Interviewer: What is the target, and what does the binder start from? The sequences are these.
Target: MELEFDKQASDARGTILFLKYGKKSINIVEIKKGFARGGHYHTFETKHHVLSGMLEYREKNINTNQETIQTITAPAIITVPPMAAHLLTAITDTMFAEEFGEGYSAIEYPEYRNIVMQKMA
Starting binder: QVQLQESGGGLVQPGGSLRLSCAASGRITSLSGMSWFRQAPGKEREFVAVAPNPDNPAFYADSVQGRFTVSRDDAKNTVYLQMNSLKPEDTAVYYCAIDSYEGKGWTQIYWGQGTQVTVSA

Predicted starting complex, target first:
Amino acid sequence: MELEFDKQASDARGTILFLKYGKKSINIVEIKKGFARGGHYHTFETKHHVLSGMLEYREKNINTNQETIQTITAPAIITVPPMAAHLLTAITDTMFAEEFGEGYSAIEYPEYRNIVMQKMA
Amino acid sequence: QVQLQESGGGLVQPGGSLRLSCAASGRITSLSGMSWFRQAPGKEREFVAVAPNPDNPAFYADSVQGRFTVSRDDAKNTVYLQMNSLKPEDTAVYYCAIDSYEGKGWTQIYWGQGTQVTVSA
């Protein structure tokens, strides 16, 4: 079983490298200082493996509205529960890896998503 | 790629109404949010409203809740902003923005060039 390159994408937030390992999708994700990514939730658990840098991690359970805000410094693992909207804002240039099984899906959470978009404006 | 064209801005008296339109060319579907931001002179661009995919309700900034209505016509790839009960503080350049899913956790954000709305006695 080999790690395979699929594609990459870039914008002002930085680059995402899309990889596959067997049936798993693995993304290597850059967030340049001052930008954010996320603004959504999943129906399944995800993990973000923070490889370098420092970020603010915001999480809100969409059913209870309970919110937490933490500063995360690499190396770290962020475990995002199902139904938790999340927002990662880079305090310094930051890189993380995320993985999923087959298929990616996400449901937009506008309260956080508009922050991602505003920081790109 | 996607291009956005706003229209419908202008000069209006306080208490008046305007309807903005933003037409998108390209593959814009219910997979992405279509939103409005605004920028007053000397201020940062701020979120106004979003029409997310068809399964989610519209979301508004507190300052426009109850006065503005966002809607979309997916057959025309067009988002609208109905602005009622306009106030001088609504004076700004209004930008439409589309957050388009490109697959595998990637989104691309597109911005229009803006349309001026001026509310003055």

Designer: The target is a cupin type-1 domain-containing protein; cupins are known for a compact β-barrel fold. The binder is a nanobody, a single antibody domain that grips mainly with three loops, CDR1 to CDR3. Residues are counted straight along each chain, not by an antibody scheme.

Interviewer: Where does it sit?

Designer: On a mixed surface. One side is the target's C-terminal helix, with Arg113, Asn114, Met117 and Met120. The other is strand and loop, including Lys7, Ala9, Ile16, Phe18, Asp11 and Arg13, with Tyr104 and Glu108 nearby. So greasy patches lie among charges. Everything here is computed, not measured: the complexes are predicted structures, and binding is judged from how their interfaces score.

Interviewer: Give me a call on aspartate 99 to glutamate: keep, cut or indifferent?

Designer: Cut; predicted binding worsens greatly, and the template stays as it is. Asp99, in CDR3, forms a salt bridge with the target's Arg113 and touches Met117, although the target's Glu108 is a like charge close by. With glutamate, the model no longer settles on a clear placement. The charge is unchanged, so the likely problem is the longer side chain in a tight spot.

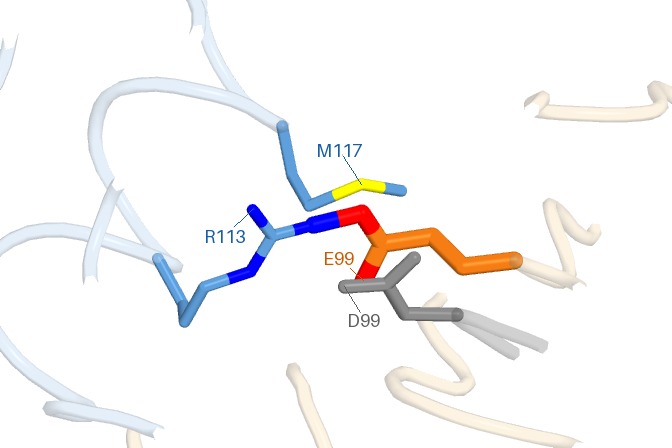
Aspartate 99 to glutamate beside the target's Arg113 and Met117, with the old side chain in gray, the new one in orange and the target's residues in blue. Here and below, any dashes link polar atoms that lie close in one sampled model; only those that persist from model to model count as bonds in the text.

Interviewer: Could you say whether the binder attaches to the target better after isoleucine 109 to aspartate?

Designer: No, it is predicted to attach far less well, so the template is unchanged. Ile109, late in CDR3, rests against the target's Met117 and Met120. The aspartate variant has no dependable docked position. Presumably a charged side chain is a poor replacement for a greasy one between two methionines.

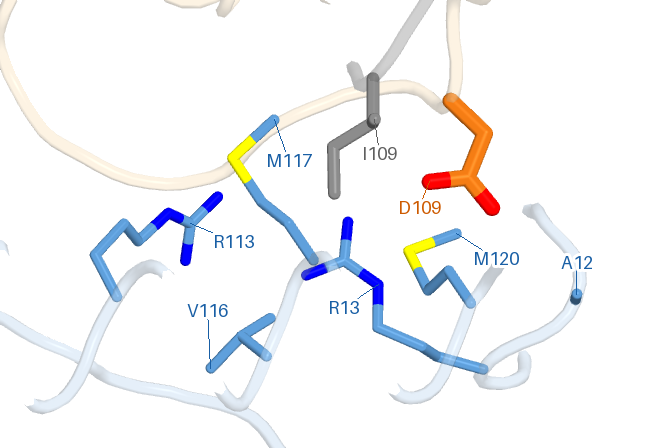
Isoleucine 109 to aspartate, laid onto the earlier design's pose, near the target's Met117, Met120 and Arg113.

Interviewer: What would you expect glycine 33 to glutamate to do to the strength of binding, if anything?

Designer: Probably strengthen it, and by a large margin; this substitution joins the template. Gly33, in CDR1, has no side chain and only grazes the target's Glu108. Glutamate forms a salt bridge with the target's Arg113 and lies along it, despite the like charge of Glu108. The whole pose also shifts: Phe37 now reaches the target's Met120 and Ala121, while Phe59 gives up Pro110. The new charge pair is a plausible reason, though the shift may contribute.

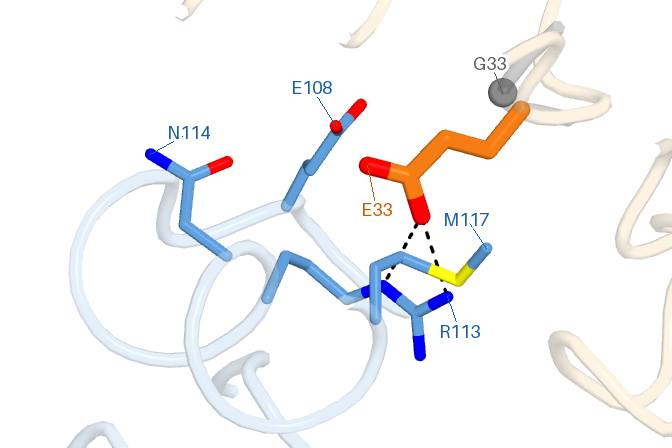
Glycine 33 to glutamate near the target's Glu108, Arg113, Asn114 and Met117, with the old binder laid onto the new pose.

Interviewer: What happens to binding when the binder carries tyrosine 101 to tryptophan and threonine 107 to asparagine together?

Designer: Binding probably deteriorates badly, and the template keeps both original residues. Both sit in CDR3. Tyr101 makes only light contact with the target's Tyr104 and Ala106, while Thr107 lies against Ile16 and Phe18. In this variant neither new side chain has a trustworthy position. Asparagine is more polar than threonine, which may suit that greasy pair poorly, but the two substitutions can't be separated.

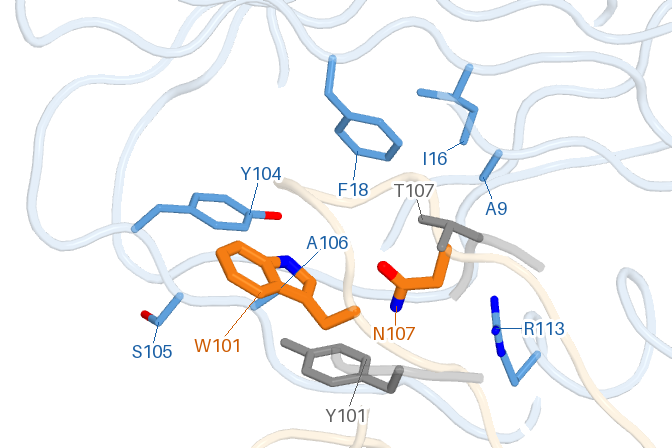
Tyrosine 101 to tryptophan and threonine 107 to asparagine, with the target's Ile16, Phe18, Tyr104 and Ala106.

Interviewer: Is this binder improved by glycine 103 to leucine with glycine 105 to phenylalanine?

Designer: It appears not; predicted binding worsens, and the template stands. These CDR3 glycines flank Lys104 and hardly meet the target, apart from a brush with Tyr104. The replacements do find partners: Leu103 touches the target's Lys7 and Phe18, and Phe105 touches Ile16. But Lys104 loses its salt bridge with the target's Asp6 and its contact with Phe18. Added bulk may be disturbing a useful neighbor.

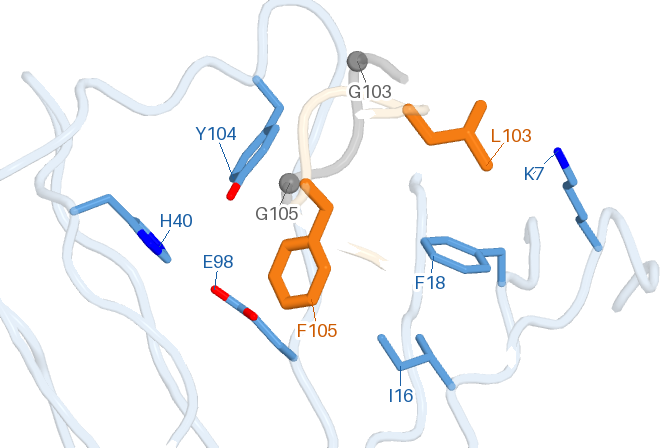
Glycine 103 to leucine and glycine 105 to phenylalanine near the target's Lys7, Ile16, Phe18 and Tyr104.

Interviewer: Glutamate 33 to lysine, then: keep, cut or indifferent?

Designer: Cut; predicted binding falls sharply, and Glu33 stays in the template. Glu33 pairs with the target's Arg113. Lysine reverses the charge, and the model loses its firm placement of the binder. Lysine could in principle attract the target's Glu108, but repulsion from Arg113 seems to matter more.

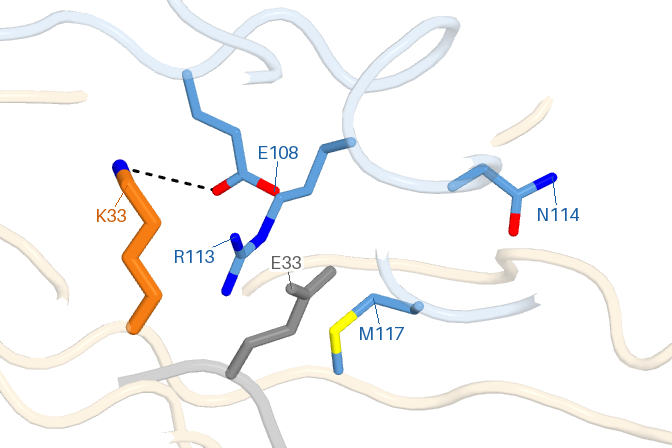
Glutamate 33 to lysine, with the target's Glu108, Arg113, Asn114 and Met117.

Interviewer: After phenylalanine 59 to serine, does the binder attach to the target better than before?

Designer: No, less well, by prediction; the template keeps Phe59. This CDR2 residue lies against the target's Asn114, and serine only just reaches it. Elsewhere, Phe37 loses Met120 and Asp99 loses Met117, while Ile109 gains Arg13. Serine is probably too small to cover the same surface.

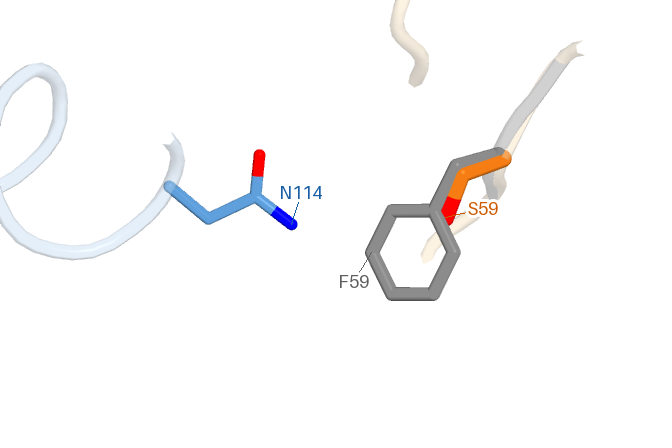
Phenylalanine 59 to serine at the target's Asn114, with the old binder laid onto the new pose.

Interviewer: What would you expect isoleucine 109 to leucine to do to binding strength?

Designer: Probably weaken it, and the template keeps isoleucine. Ile109 touches the target's Asp11 and Met120, and its backbone hydrogen-bonds to Asp11. Leucine keeps all of those contacts. The two side chains are equally greasy and differ only in branching, so the contacts don't explain the predicted drop.

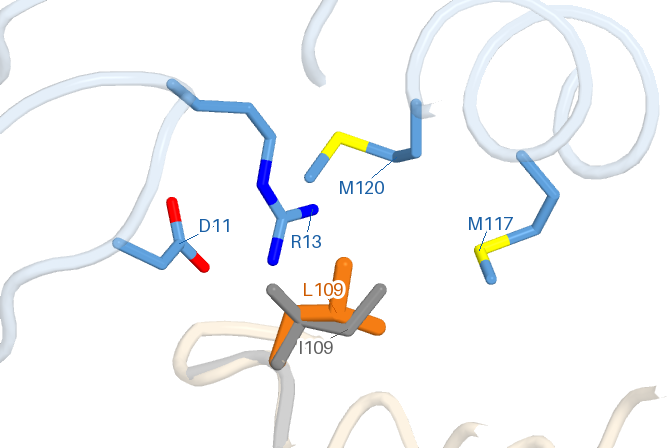
Isoleucine 109 to leucine among the target's Asp11, Arg13, Met117 and Met120.

Interviewer: What happens to binding with aspartate 99 to serine and isoleucine 109 to tyrosine?

Designer: It probably deteriorates, by a large margin, so neither is carried forward. In the template, Asp99 forms salt bridges with both the target's Arg13 and Arg113, and Ile109 sits by Asp11 and Met120. With both replaced, the predicted pose is too uncertain to read. Serine has no charge to offer two arginines, which is a likely part of the loss. Tyrosine's share is unknown.

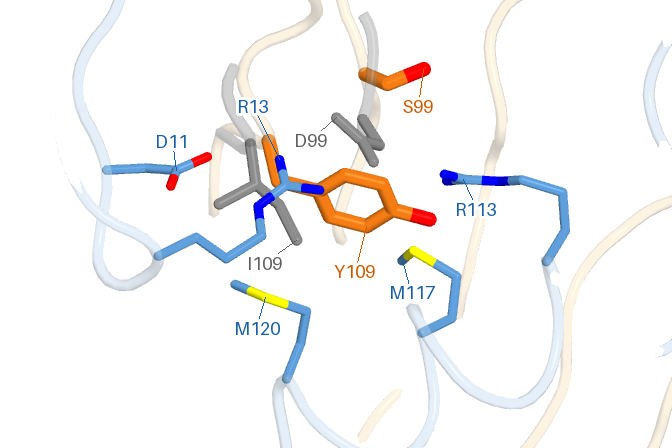
Aspartate 99 to serine and isoleucine 109 to tyrosine, laid onto the earlier design's pose, near the target's Asp11, Arg13, Arg113 and Met120.

Interviewer: Is the binder improved by lysine 104 to tyrosine plus tryptophan 106 to tyrosine?

Designer: It appears not; predicted binding is far worse, and the template is unchanged. Lys104 has its salt bridge with the target's Asp6 and touches Phe18. Tyr104 of the binder turns instead to the target's Ser25, Phe100, Gly101 and Tyr104. Trp106 lies over the target's His40, Glu108 and Arg113; tyrosine there gains a hydrogen bond to Glu108 but loses His40. The lost charge pair and the smaller ring could each contribute, and this variant can't divide the blame.

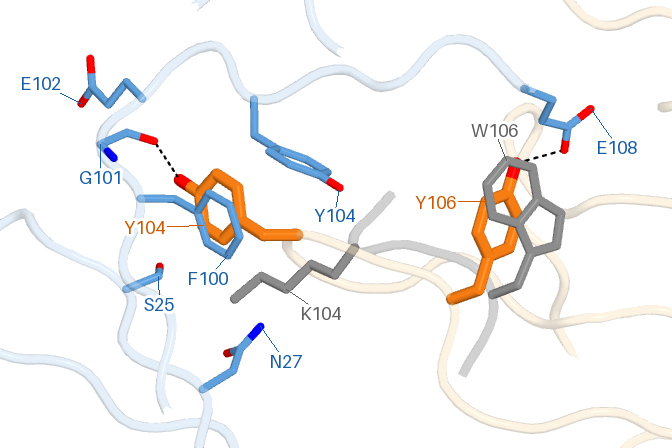
Lysine 104 to tyrosine and tryptophan 106 to tyrosine, with the target's Ser25, Phe100, Gly101, Tyr104 and Glu108.

Interviewer: Give me a call on asparagine 53 to lysine with phenylalanine 59 to asparagine.

Designer: Cut; a large predicted loss, so the template keeps both CDR2 residues. Asn53 hydrogen-bonds to the target's Glu108, and lysine turns that into a salt bridge. At 59, asparagine still touches the target's Asn114. Neither contact looks bad alone, yet Asn56 and Trp106 both let go of Glu108. Swapping a large aromatic for a small polar group is one possible cause, but the pair was only tried together.

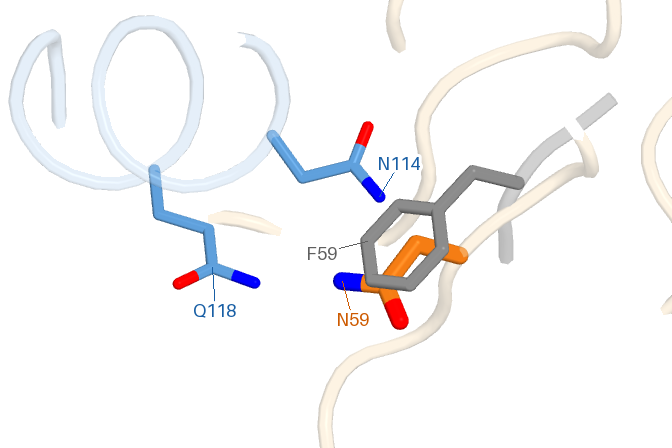
Phenylalanine 59 to asparagine, near the target's Asn114 and Gln118.

Interviewer: And aspartate 99 to methionine with glutamine 108 to leucine: does the binder attach better?

Designer: No, far less well in the predictions, and the template stays put. Asp99 holds the target's Arg13 and Arg113, while the Gln108 side chain hydrogen-bonds to the backbone of Ser10. The variant yields no reliable arrangement. Methionine can't form a salt bridge and leucine's side chain can't hydrogen-bond, so both losses are plausible causes.

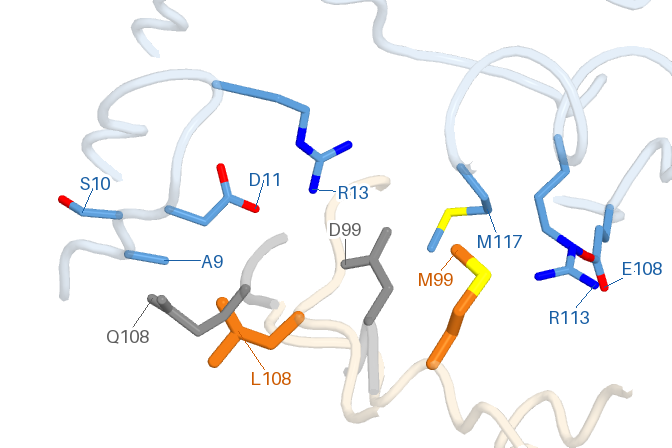
Aspartate 99 to methionine and glutamine 108 to leucine, with the target's Ser10, Arg13, Arg113 and Met117.

Interviewer: What would isoleucine 109 to phenylalanine do to the strength of binding?

Designer: Probably strengthen it, and phenylalanine 109 enters the template. It keeps the backbone hydrogen bond to the target's Asp11 and the contacts with Asp11 and Met120, and adds Met117. Asp99 gives up its own touch on Met117. The likely benefit is a broader greasy surface against the methionines.

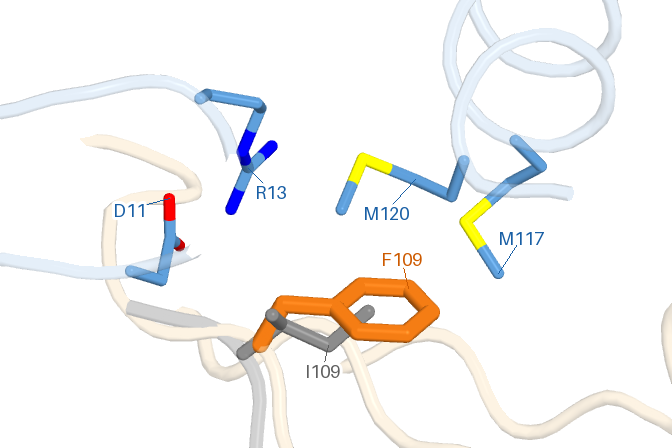
Isoleucine 109 to phenylalanine among the target's Asp11, Arg13, Met117 and Met120.

Interviewer: What happens to binding when lysine 104 to tyrosine is made alone?

Designer: It probably stays about level, so the template keeps lysine. Lys104 touches the target's Phe18 here. Tyrosine also touches Phe18, adds Lys7 and hydrogen-bonds to Asp6, so one set of contacts seems to stand in for the other. That shifts suspicion for the earlier double variant toward tryptophan 106 to tyrosine, though the template has since changed.

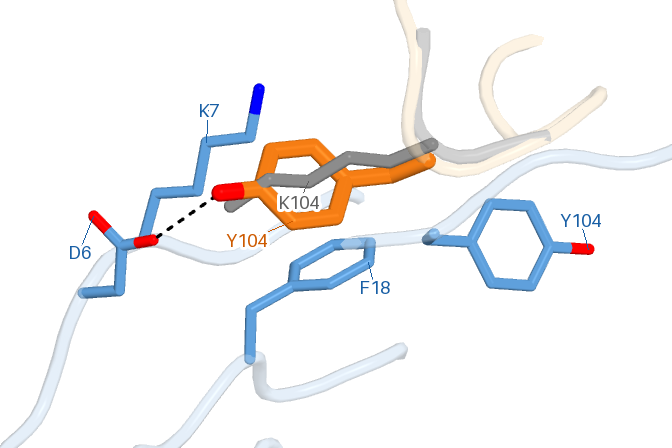
Lysine 104 to tyrosine near the target's Asp6, Lys7, Phe18 and Tyr104.

Interviewer: Is this binder improved by proline 52 to tyrosine together with tyrosine 101 to lysine?

Designer: It appears so, by prediction, and both go into the template. Pro52, in CDR2, has no steady contact with the target. Tyrosine there touches the target's Arg113 and Met117 and hydrogen-bonds to Asn114 and to the backbone of Arg113 and Asn114. Lys101 forms a salt bridge with Glu108, though Arg113 is a like charge nearby. Glu33 loses some contact with Arg113 and Met117. Both substitutions make sensible new contacts, but their shares are unknown.

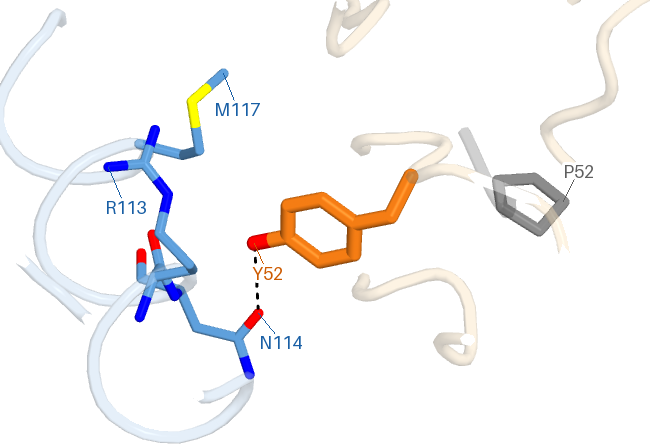
Proline 52 to tyrosine at the target's Arg113, Asn114 and Met117, with the old binder laid onto the new pose.

Interviewer: Phenylalanine 59 to leucine and lysine 104 to glutamate: keep, cut or indifferent?

Designer: Cut; predicted binding worsens, and the template is unchanged. Phe59 touches the target's Asn114 and Gln118; leucine keeps only Asn114. Glu104 escapes the like charge of the target's Lys20 and hydrogen-bonds to Asn27, yet Lys101 loses its salt bridge with Glu108. That loss and leucine's smaller surface may outweigh the gains, but the effects can't be separated.

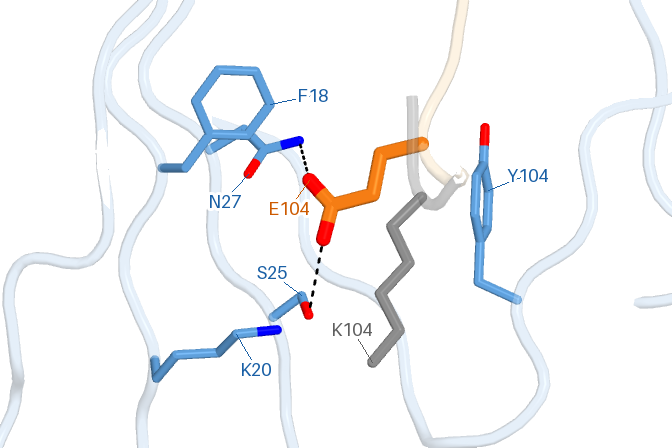
Lysine 104 to glutamate, with the target's Phe18, Lys20, Asn27 and Tyr104.

Interviewer: Which design stands at the end?

Designer: The template carrying glutamate 33, tyrosine 52, lysine 101 and phenylalanine 109. It is predicted to bind far better than the starting design, with a confidently modelled interface; whether it really binds is unknown.
Final binder: QVQLQESGGGLVQPGGSLRLSCAASGRITSLSEMSWFRQAPGKEREFVAVAYNPDNPAFYADSVQGRFTVSRDDAKNTVYLQMNSLKPEDTAVYYCAIDSKEGKGWTQFYWGQGTQVTVSA

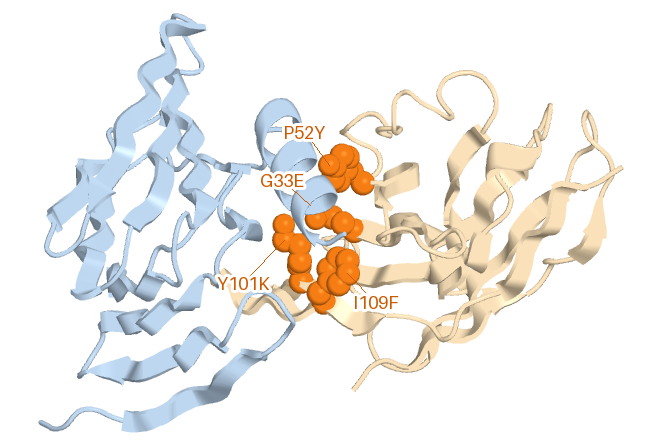
The whole final complex, target in pale blue and binder in pale orange, with the side chains that differ from the start as orange spheres.

Interviewer: So what does this target want from a binder?

Designer: The predictions favor acids facing its arginines. Position 33 wants glutamate for Arg113; lysine fails there. Position 99 wants aspartate for Arg13 and Arg113: glutamate fails alone, and serine and methionine fail in pairs, so both charge and length seem to matter.

Position 109 wants a greasy side chain against Met117 and Met120. Phenylalanine does best, aspartate does badly, and leucine falls short for no visible reason. Tyrosine was tried only alongside a change at 99, so it remains open.

Position 59 favors phenylalanine over the helix. Serine is worse alone, and asparagine and leucine are worse in company. Tyrosine 52 and lysine 101 look useful as a pair, reaching Asn114 and Glu108.

Position 104 tolerates lysine or tyrosine, while glutamate is doubtful. Keeping tryptophan 106, threonine 107 and glutamine 108 is the cautious choice, since every variant that changed them did worse, always with a second substitution. Avoid reversing the charge facing Arg113, putting a charge against the methionines, or filling both glycines 103 and 105 with bulk.